# Fitting an antibody to a DUF718 domain-containing protein

This site on a DUF718 domain-containing protein mixes hydrophobic side chains with arginines and an acidic loop. An antibody has to cover the greasy surface while leaving the nearby charges with water or a suitable partner. All structures and effects here are computed, not measured, and rest on a model's assessment of the predicted interface.

Target: MEFCNAVRAKVKEGCEEEYLEINKGFENLPGQKMSRLFKTGDRTYCYIGIWESEEAIAAQRDAMIANLDKMRHVLEELSPELGVTDPVSGTVVLDYDG

Starting antibody Fv: VH: QVQLQESGPGLVKPSETLSLTCTVSGFINFWYYYHWVRQAPGKGLEWLGVIKLLLGNDYNTPFTSRLTISVDTSKNQFSLKLSSVTAADTAVYYCARENFDQEFHWGQGTLVTVSS VL: EIVLTQSPDFQSVTPKEKVTITCRASQSVGSYLHWYQQKPDQSPKLLIKHASTLASGIPSRFSGSGSGTDFTLTINSLEAEDAATYYCQQYNSYPYTFGQGTKLEIK

H: and L: mark the heavy and light chains, and unprefixed residues belong to the target. Numbering is sequential along each chain.

## 1. What does H:Phe30→His/H:Asn99→Asp do?

In CDR-H1, H:Phe30 rests against Phe3, Glu54, Ile57 and Ala58. In CDR-H3, H:Asn99 hydrogen-bonds to Arg61 and the Glu81 backbone. The variant is predicted to be deleterious.

Histidine keeps the ring's neighbours and bonds to Glu54, but aspartate loses the Glu81 bond, probably because it cannot donate a hydrogen. Either substitution could be responsible.

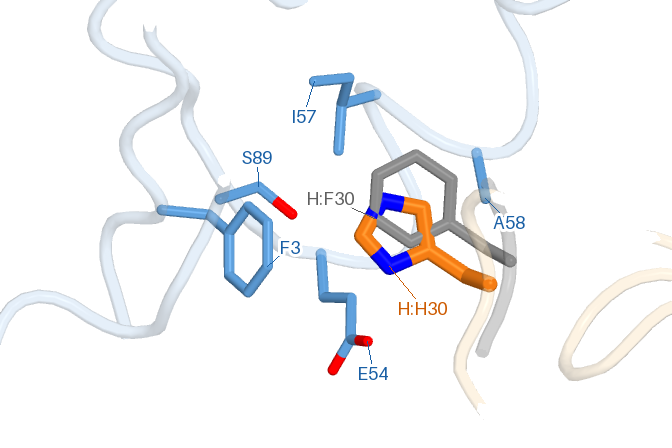
H:Phe30→His beside Phe3, Glu54, Ile57 and Ala58, with the old side chain gray, the new one orange and the target blue. The close-ups each come from a single predicted structure, whose polar contacts are dashed; a bond that most other predictions lack is treated as absent in the text.

## 2. How does H:Arg97→Glu/H:Phe100→Tyr fare?

Within CDR-H3, H:Arg97 forms a salt bridge with Glu81, and H:Phe100 lies against Arg61, Met64, Ile65 and Leu68. Changing both is predicted to be deleterious.

Tyrosine retains those contacts, while the salt bridge disappears. Glutamate may repel Glu81, or the added hydroxyl may suit its hydrophobic surroundings poorly.

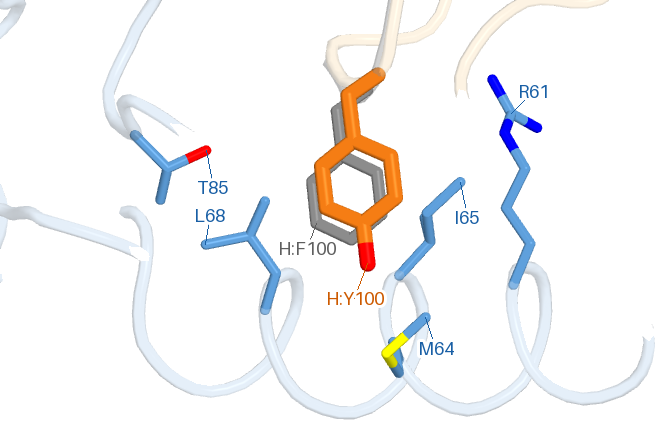
H:Phe100→Tyr among Arg61, Met64, Ile65 and Leu68.

## 3. What follows from H:Tyr33→Thr?

H:Tyr33, in CDR-H1, leans on Arg61. The substitution is predicted to be beneficial, and this variant becomes the baseline, the design on which further changes are made.

Threonine only grazes Arg61, which trades hydrogen bonds with the backbones of H:Glu98 and H:Asn99 for one with that of H:Phe30. Removing the bulky ring may let the arginine settle more comfortably.

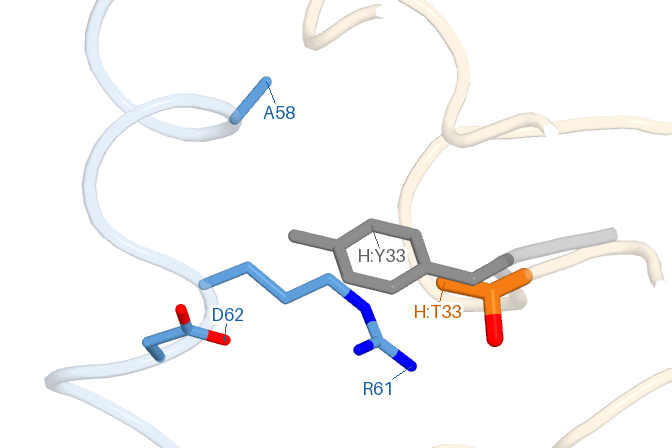
H:Tyr33→Thr near Ala58, Arg61 and Asp62.

## 4. What about H:Leu55→Gly/H:Arg97→Thr?

H:Leu55 in CDR-H2 touches Ala58, while H:Arg97 pairs with Glu81. The predicted effect is beneficial, and both substitutions enter the baseline.

Neither new residue holds a steady target contact. H:Gln1 now rests on Glu81, but H:Val2 loses its bond there. These contacts do not explain the gain.

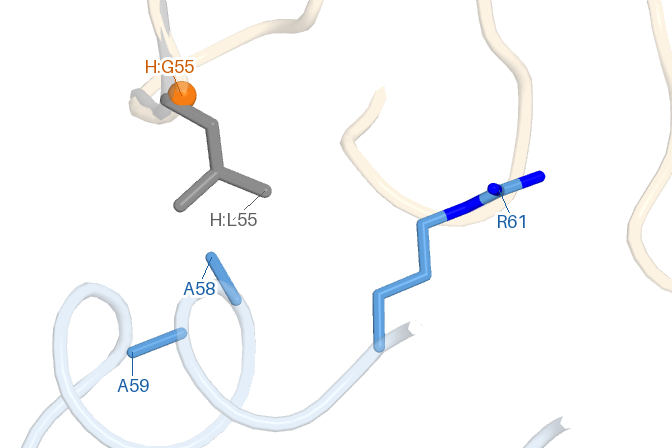
H:Leu55→Gly beside Ala58, Ala59 and Arg61.

## 5. What happens with H:Phe30→Ile/L:Lys49→Leu?

H:Phe30 now covers Phe3, Ile57, Ala58 and Ser89, and the framework residue L:Lys49 forms a salt bridge with Glu77. This pair is predicted to be strongly deleterious.

Isoleucine keeps the backbone bond to Arg61 but otherwise reaches only Ile57, and leucine cannot replace the salt bridge. Both losses plausibly contribute.

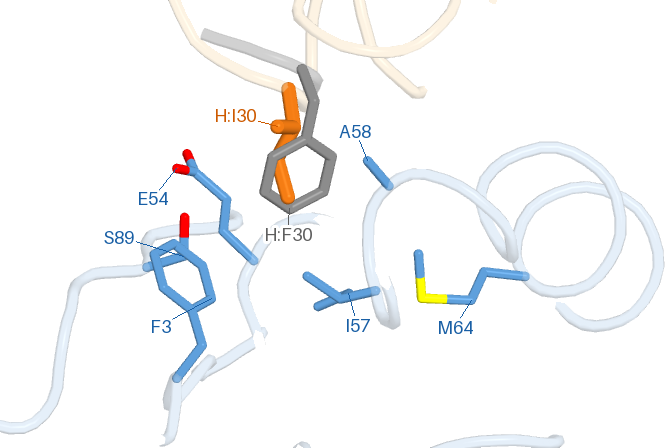
H:Phe30→Ile with Phe3, Ile57, Ala58 and Ser89.

## 6. Does H:Leu53→Asn change anything?

H:Leu53, in CDR-H2, just brushes Ala58. The substitution is predicted to be neutral and is not kept.

Asparagine makes equally little contact, so the position is probably too peripheral for this change in polarity to matter.

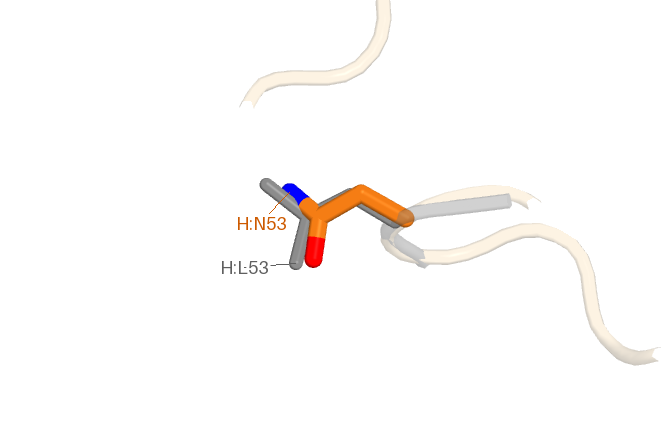
H:Leu53→Asn, with no target residue close enough to draw.

## 7. How does H:Asp101→Ser/L:Ser56→Lys compare?

H:Asp101 in CDR-H3 forms a salt bridge with Arg72, touches Gly83 and lies near the like-charged Glu77. L:Ser56 in CDR-L2 meets Pro80. Together, the substitutions are predicted to be strongly deleterious.

The model can no longer place the antibody reliably. Losing the salt bridge is a plausible cause, although this variant cannot separate the two changes.

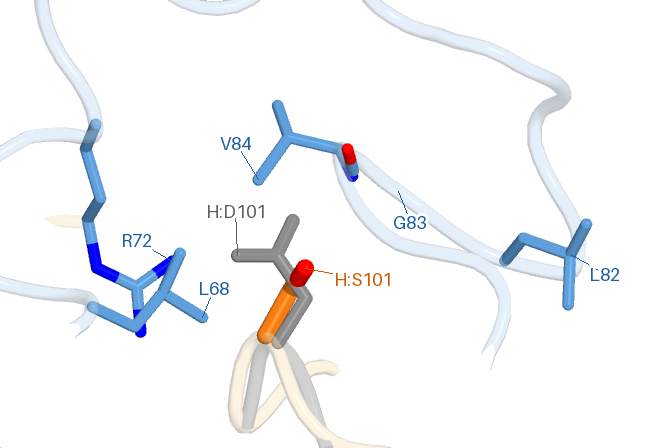
H:Asp101→Ser laid onto the earlier pose, near Arg72, Gly83 and Val84.

## 8. What does H:Asp101→Ser do alone?

Here only the aspartate facing Arg72 changes. This too is predicted to be strongly deleterious.

Again no dependable pose emerges, so this substitution is sufficient to do the damage. Serine is shorter and uncharged, and presumably cannot hold the arginine as a carboxylate does.

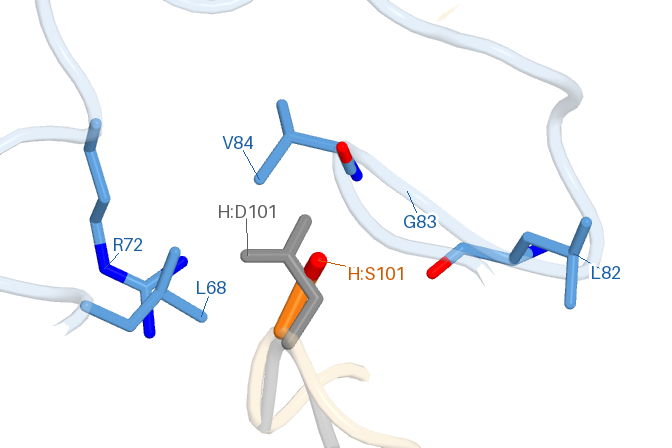
H:Asp101→Ser alone, overlaid on the earlier pose beside Leu68, Arg72 and Gly83.

## 9. What comes of H:Phe30→Trp/L:Ser56→Ile?

Both positions grow: H:Phe30 over Phe3, Ile57, Ala58 and Ser89, and L:Ser56 against Pro80. The result is predicted to be deleterious.

Tryptophan extends to Met64 and bonds to Ser89, while isoleucine adds Glu77 and Ser79. However, neighbouring H:Trp31 loses its Ile57 contact and its own Ser89 bond, suggesting that the two large rings compete for space.

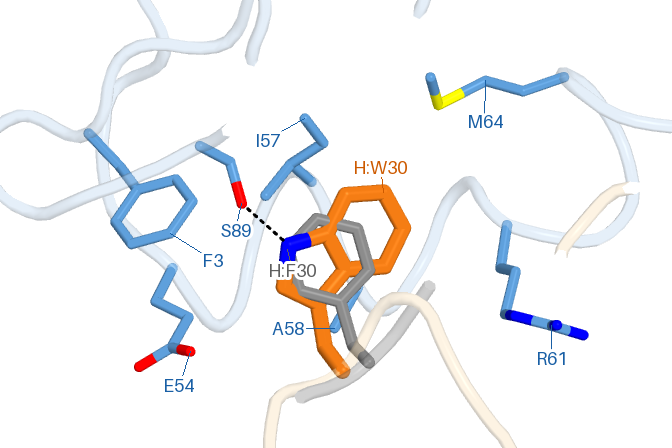
H:Phe30→Trp among Phe3, Ile57, Met64 and Ser89.

## 10. Where does H:Leu54→Phe/H:Asn99→Ser lead?

H:Leu54 in CDR-H2 lies along Glu54, Glu55 and Ala58, and H:Asn99 bonds to the Glu81 backbone. The combination is predicted to be deleterious.

Phenylalanine finds no new partners. Serine loses the Glu81 bond, and H:His105 loses one to the Pro80 backbone. As with aspartate at H:99, a looser hold on this loop may be the cost.

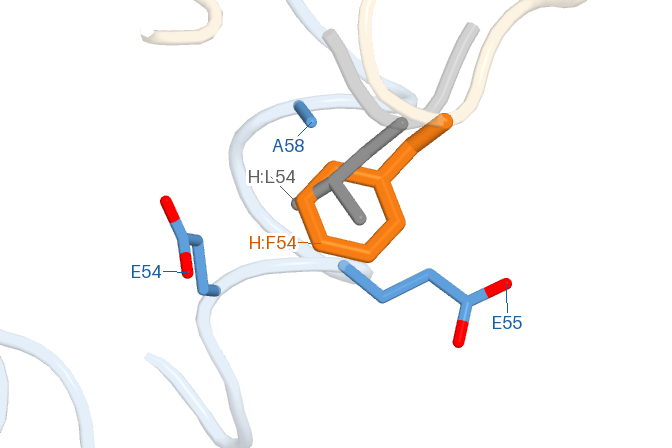
H:Leu54→Phe against Glu54, Glu55 and Ala58.

## 11. What is the effect of H:Tyr32→Thr/L:Ser56→Asn?

H:Tyr32 in CDR-H1 only skims Arg61 and Leu82, while L:Ser56 touches Pro80. The variant is predicted to be strongly deleterious.

Its placement becomes uncertain, which such modest original contacts do not explain.

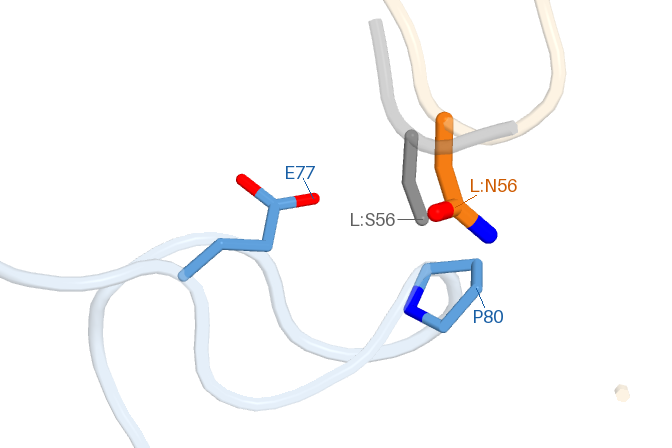
L:Ser56→Asn near Glu77 and Pro80.

## 12. How does the interface respond to H:Phe100→Ser/H:Glu103→Lys?

H:Phe100 covers Met64, Ile65 and Leu68, and H:Glu103, also in CDR-H3, sits close to the similarly negative Glu77. The predicted effect is strongly deleterious.

No trustworthy pose remains. Lysine might be expected to relieve the repulsion, so suspicion falls on the lost hydrophobic ring, though neither change is isolated.

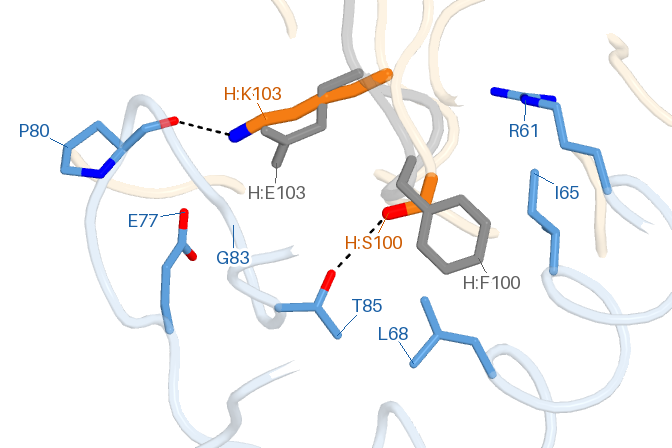
H:Phe100→Ser/H:Glu103→Lys with Ile65, Leu68, Glu77 and Pro80.

## 13. What does H:Phe30→Trp/L:His50→Asp bring?

H:Phe30 occupies the patch around Phe3 and Ile57. L:His50 in CDR-L2 rests against Arg72 and hydrogen-bonds to it. Replacing both is predicted to be strongly deleterious.

Despite its complementary charge, aspartate makes no steady contact with Arg72, perhaps because H:Asp101 already supplies an acid there. The new tryptophan again appears to crowd H:Trp31, which gains Val7 but loses Ile57, Met64 and its Ser89 bond.

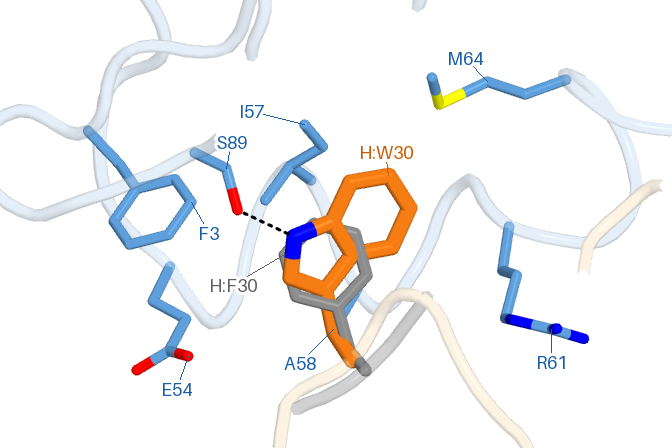
H:Phe30→Trp beside Phe3, Ile57, Arg61, Met64 and Ser89.

## 14. What about H:Trp31→Phe/H:Asn99→Tyr?

H:Trp31 in CDR-H1 spans Asn5, Ile57, Met64 and Pro87 and bonds to Ser89. H:Asn99 links Arg61 and the Glu81 backbone. This pairing is predicted to be strongly deleterious.

The model finds no convincing arrangement. Phenylalanine lacks the indole's breadth and NH donor, and tyrosine may be too large for the asparagine's place.

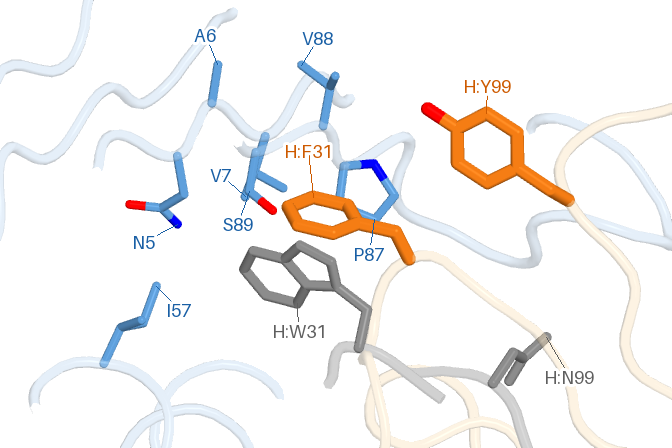
H:Trp31→Phe/H:Asn99→Tyr, with Asn5, Ile57, Pro87 and Ser89.

## 15. How does H:Thr97→Arg/H:Glu103→Tyr fare?

H:Thr97 has no steady partner on the target, and H:Glu103 remains near Glu77. The variant is predicted to be beneficial and becomes the baseline.

The restored arginine regains its Glu81 salt bridge. Tyrosine lies against Gly83 and hydrogen-bonds to the backbones of Pro80 and Gly83. L:His50 loses its Arg72 bond, but less negative charge and more bonds at the acidic loop probably outweigh that. The credit belongs to the pair.

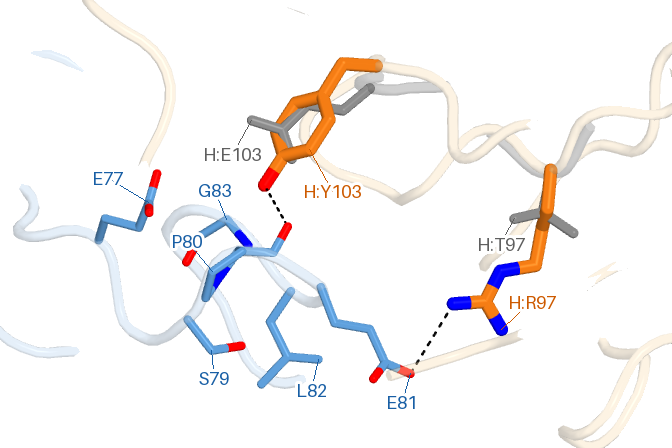
H:Thr97→Arg/H:Glu103→Tyr alongside Glu77, Pro80, Glu81 and Gly83.

## 16. What happens with H:Asp101→Thr/L:His50→Asn?

Both original residues meet Arg72, and H:Asp101 also touches Gly83 and bonds to the Val84 backbone. The substitutions are predicted to be strongly deleterious.

The pose is unresolved. Like serine, threonine removes the charge at H:101, which may be explanation enough.

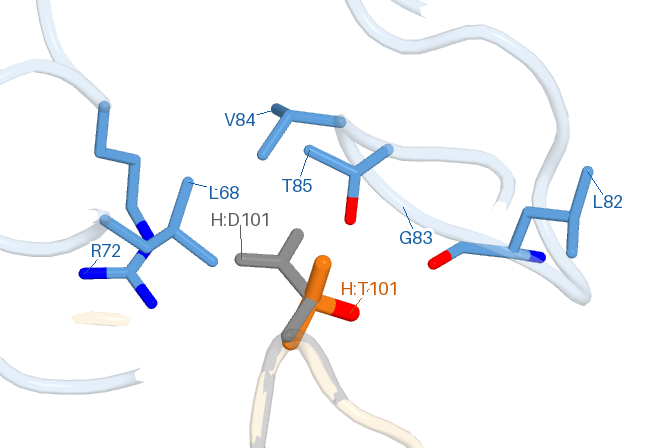
H:Asp101→Thr superimposed on the earlier pose, near Arg72, Gly83 and Val84.

## 17. What follows from H:Thr33→Arg/H:Phe100→Val?

H:Thr33 scarcely reaches Arg61, whereas H:Phe100 contacts Arg61, Met64, Ile65 and Leu68. The outcome is predicted to be strongly deleterious.

Arginine gains a salt bridge with Asp62 but presses its positive charge against Arg61. Valine gives up the ring's contacts, making only a backbone bond to Arg72. Repulsion and lost packing could both contribute.

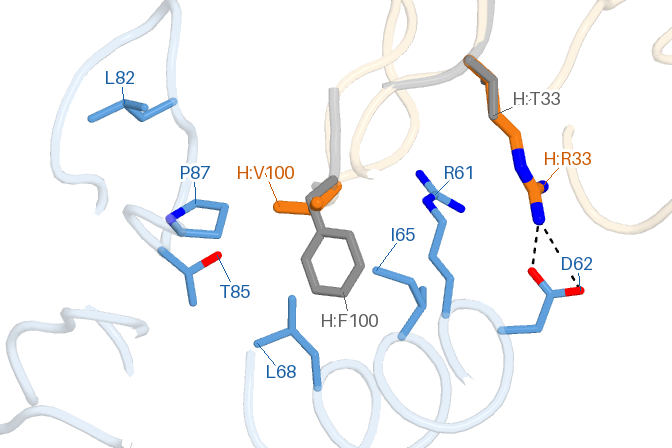
H:Thr33→Arg/H:Phe100→Val among Arg61, Asp62, Ile65 and Leu68.

## 18. What does L:Tyr32→Phe/L:His50→Asn do?

L:Tyr32 in CDR-L1 touches and hydrogen-bonds to Asp69, while L:His50 leans on Arg72. The variant is predicted to be strongly deleterious.

No reliable complex is modelled. Phenylalanine lacks the hydroxyl that likely bonds to Asp69, and asparagine may cover Arg72 less well than a ring does.

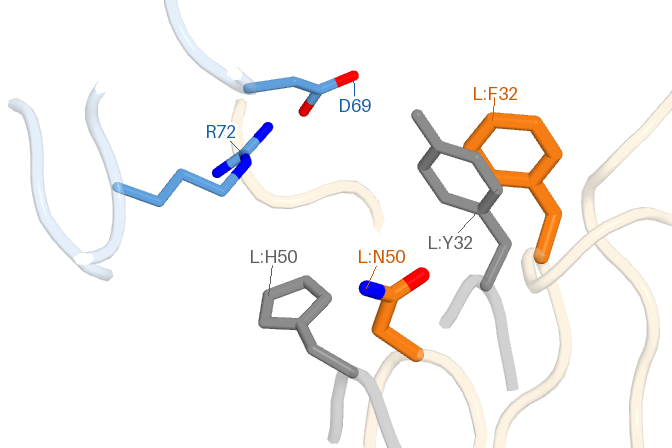
L:Tyr32→Phe/L:His50→Asn facing Asp69 and Arg72.

## What this target wants

The best design is variant 15, whose predicted interface is confident and far better than the starting one. Its net changes are H:Tyr33→Thr/H:Leu55→Gly/H:Glu103→Tyr.

Final antibody Fv: VH: QVQLQESGPGLVKPSETLSLTCTVSGFINFWYTYHWVRQAPGKGLEWLGVIKLLGGNDYNTPFTSRLTISVDTSKNQFSLKLSSVTAADTAVYYCARENFDQYFHWGQGTLVTVSS VL: EIVLTQSPDFQSVTPKEKVTITCRASQSVGSYLHWYQQKPDQSPKLLIKHASTLASGIPSRFSGSGSGTDFTLTINSLEAEDAATYYCQQYNSYPYTFGQGTKLEIK

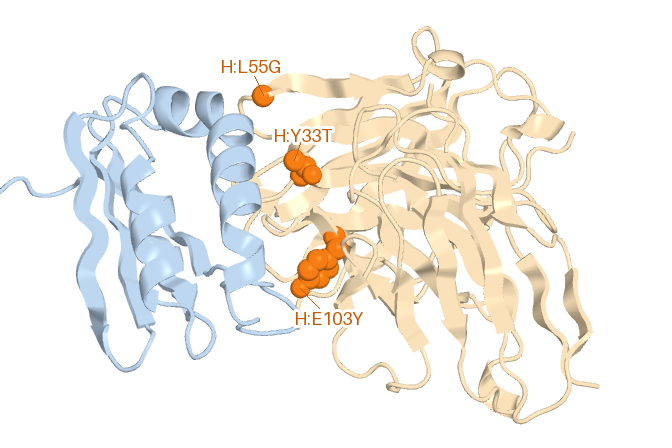
The final complex, with the target pale blue, the antibody pale orange and side chains that differ from the start as orange spheres.

The predictions favor an aromatic core of well-matched sizes: phenylalanine at H:30 over Phe3 and Ile57, tryptophan at H:31 reaching Pro87 and Ser89, and phenylalanine at H:100 on Met64, Ile65 and Leu68. Beside Arg61, they prefer a small threonine to tyrosine at H:33.

Around that core, they favor aspartate at H:101 and histidine at L:50 for Arg72, and tyrosine at L:32 for Asp69. At the acidic loop, the preferred design offers positive charges from H:Arg97 and L:Lys49, with H:Asn99 and H:Tyr103 bonding to the target's backbone.

Most of these preferences come from paired substitutions, so the evidence is cleanest at H:33 and H:101. The predictions argue against removing the acid that meets Arg72, shrinking the core rings, crowding H:Trp31, or placing like charges beside Arg61 and the acidic loop.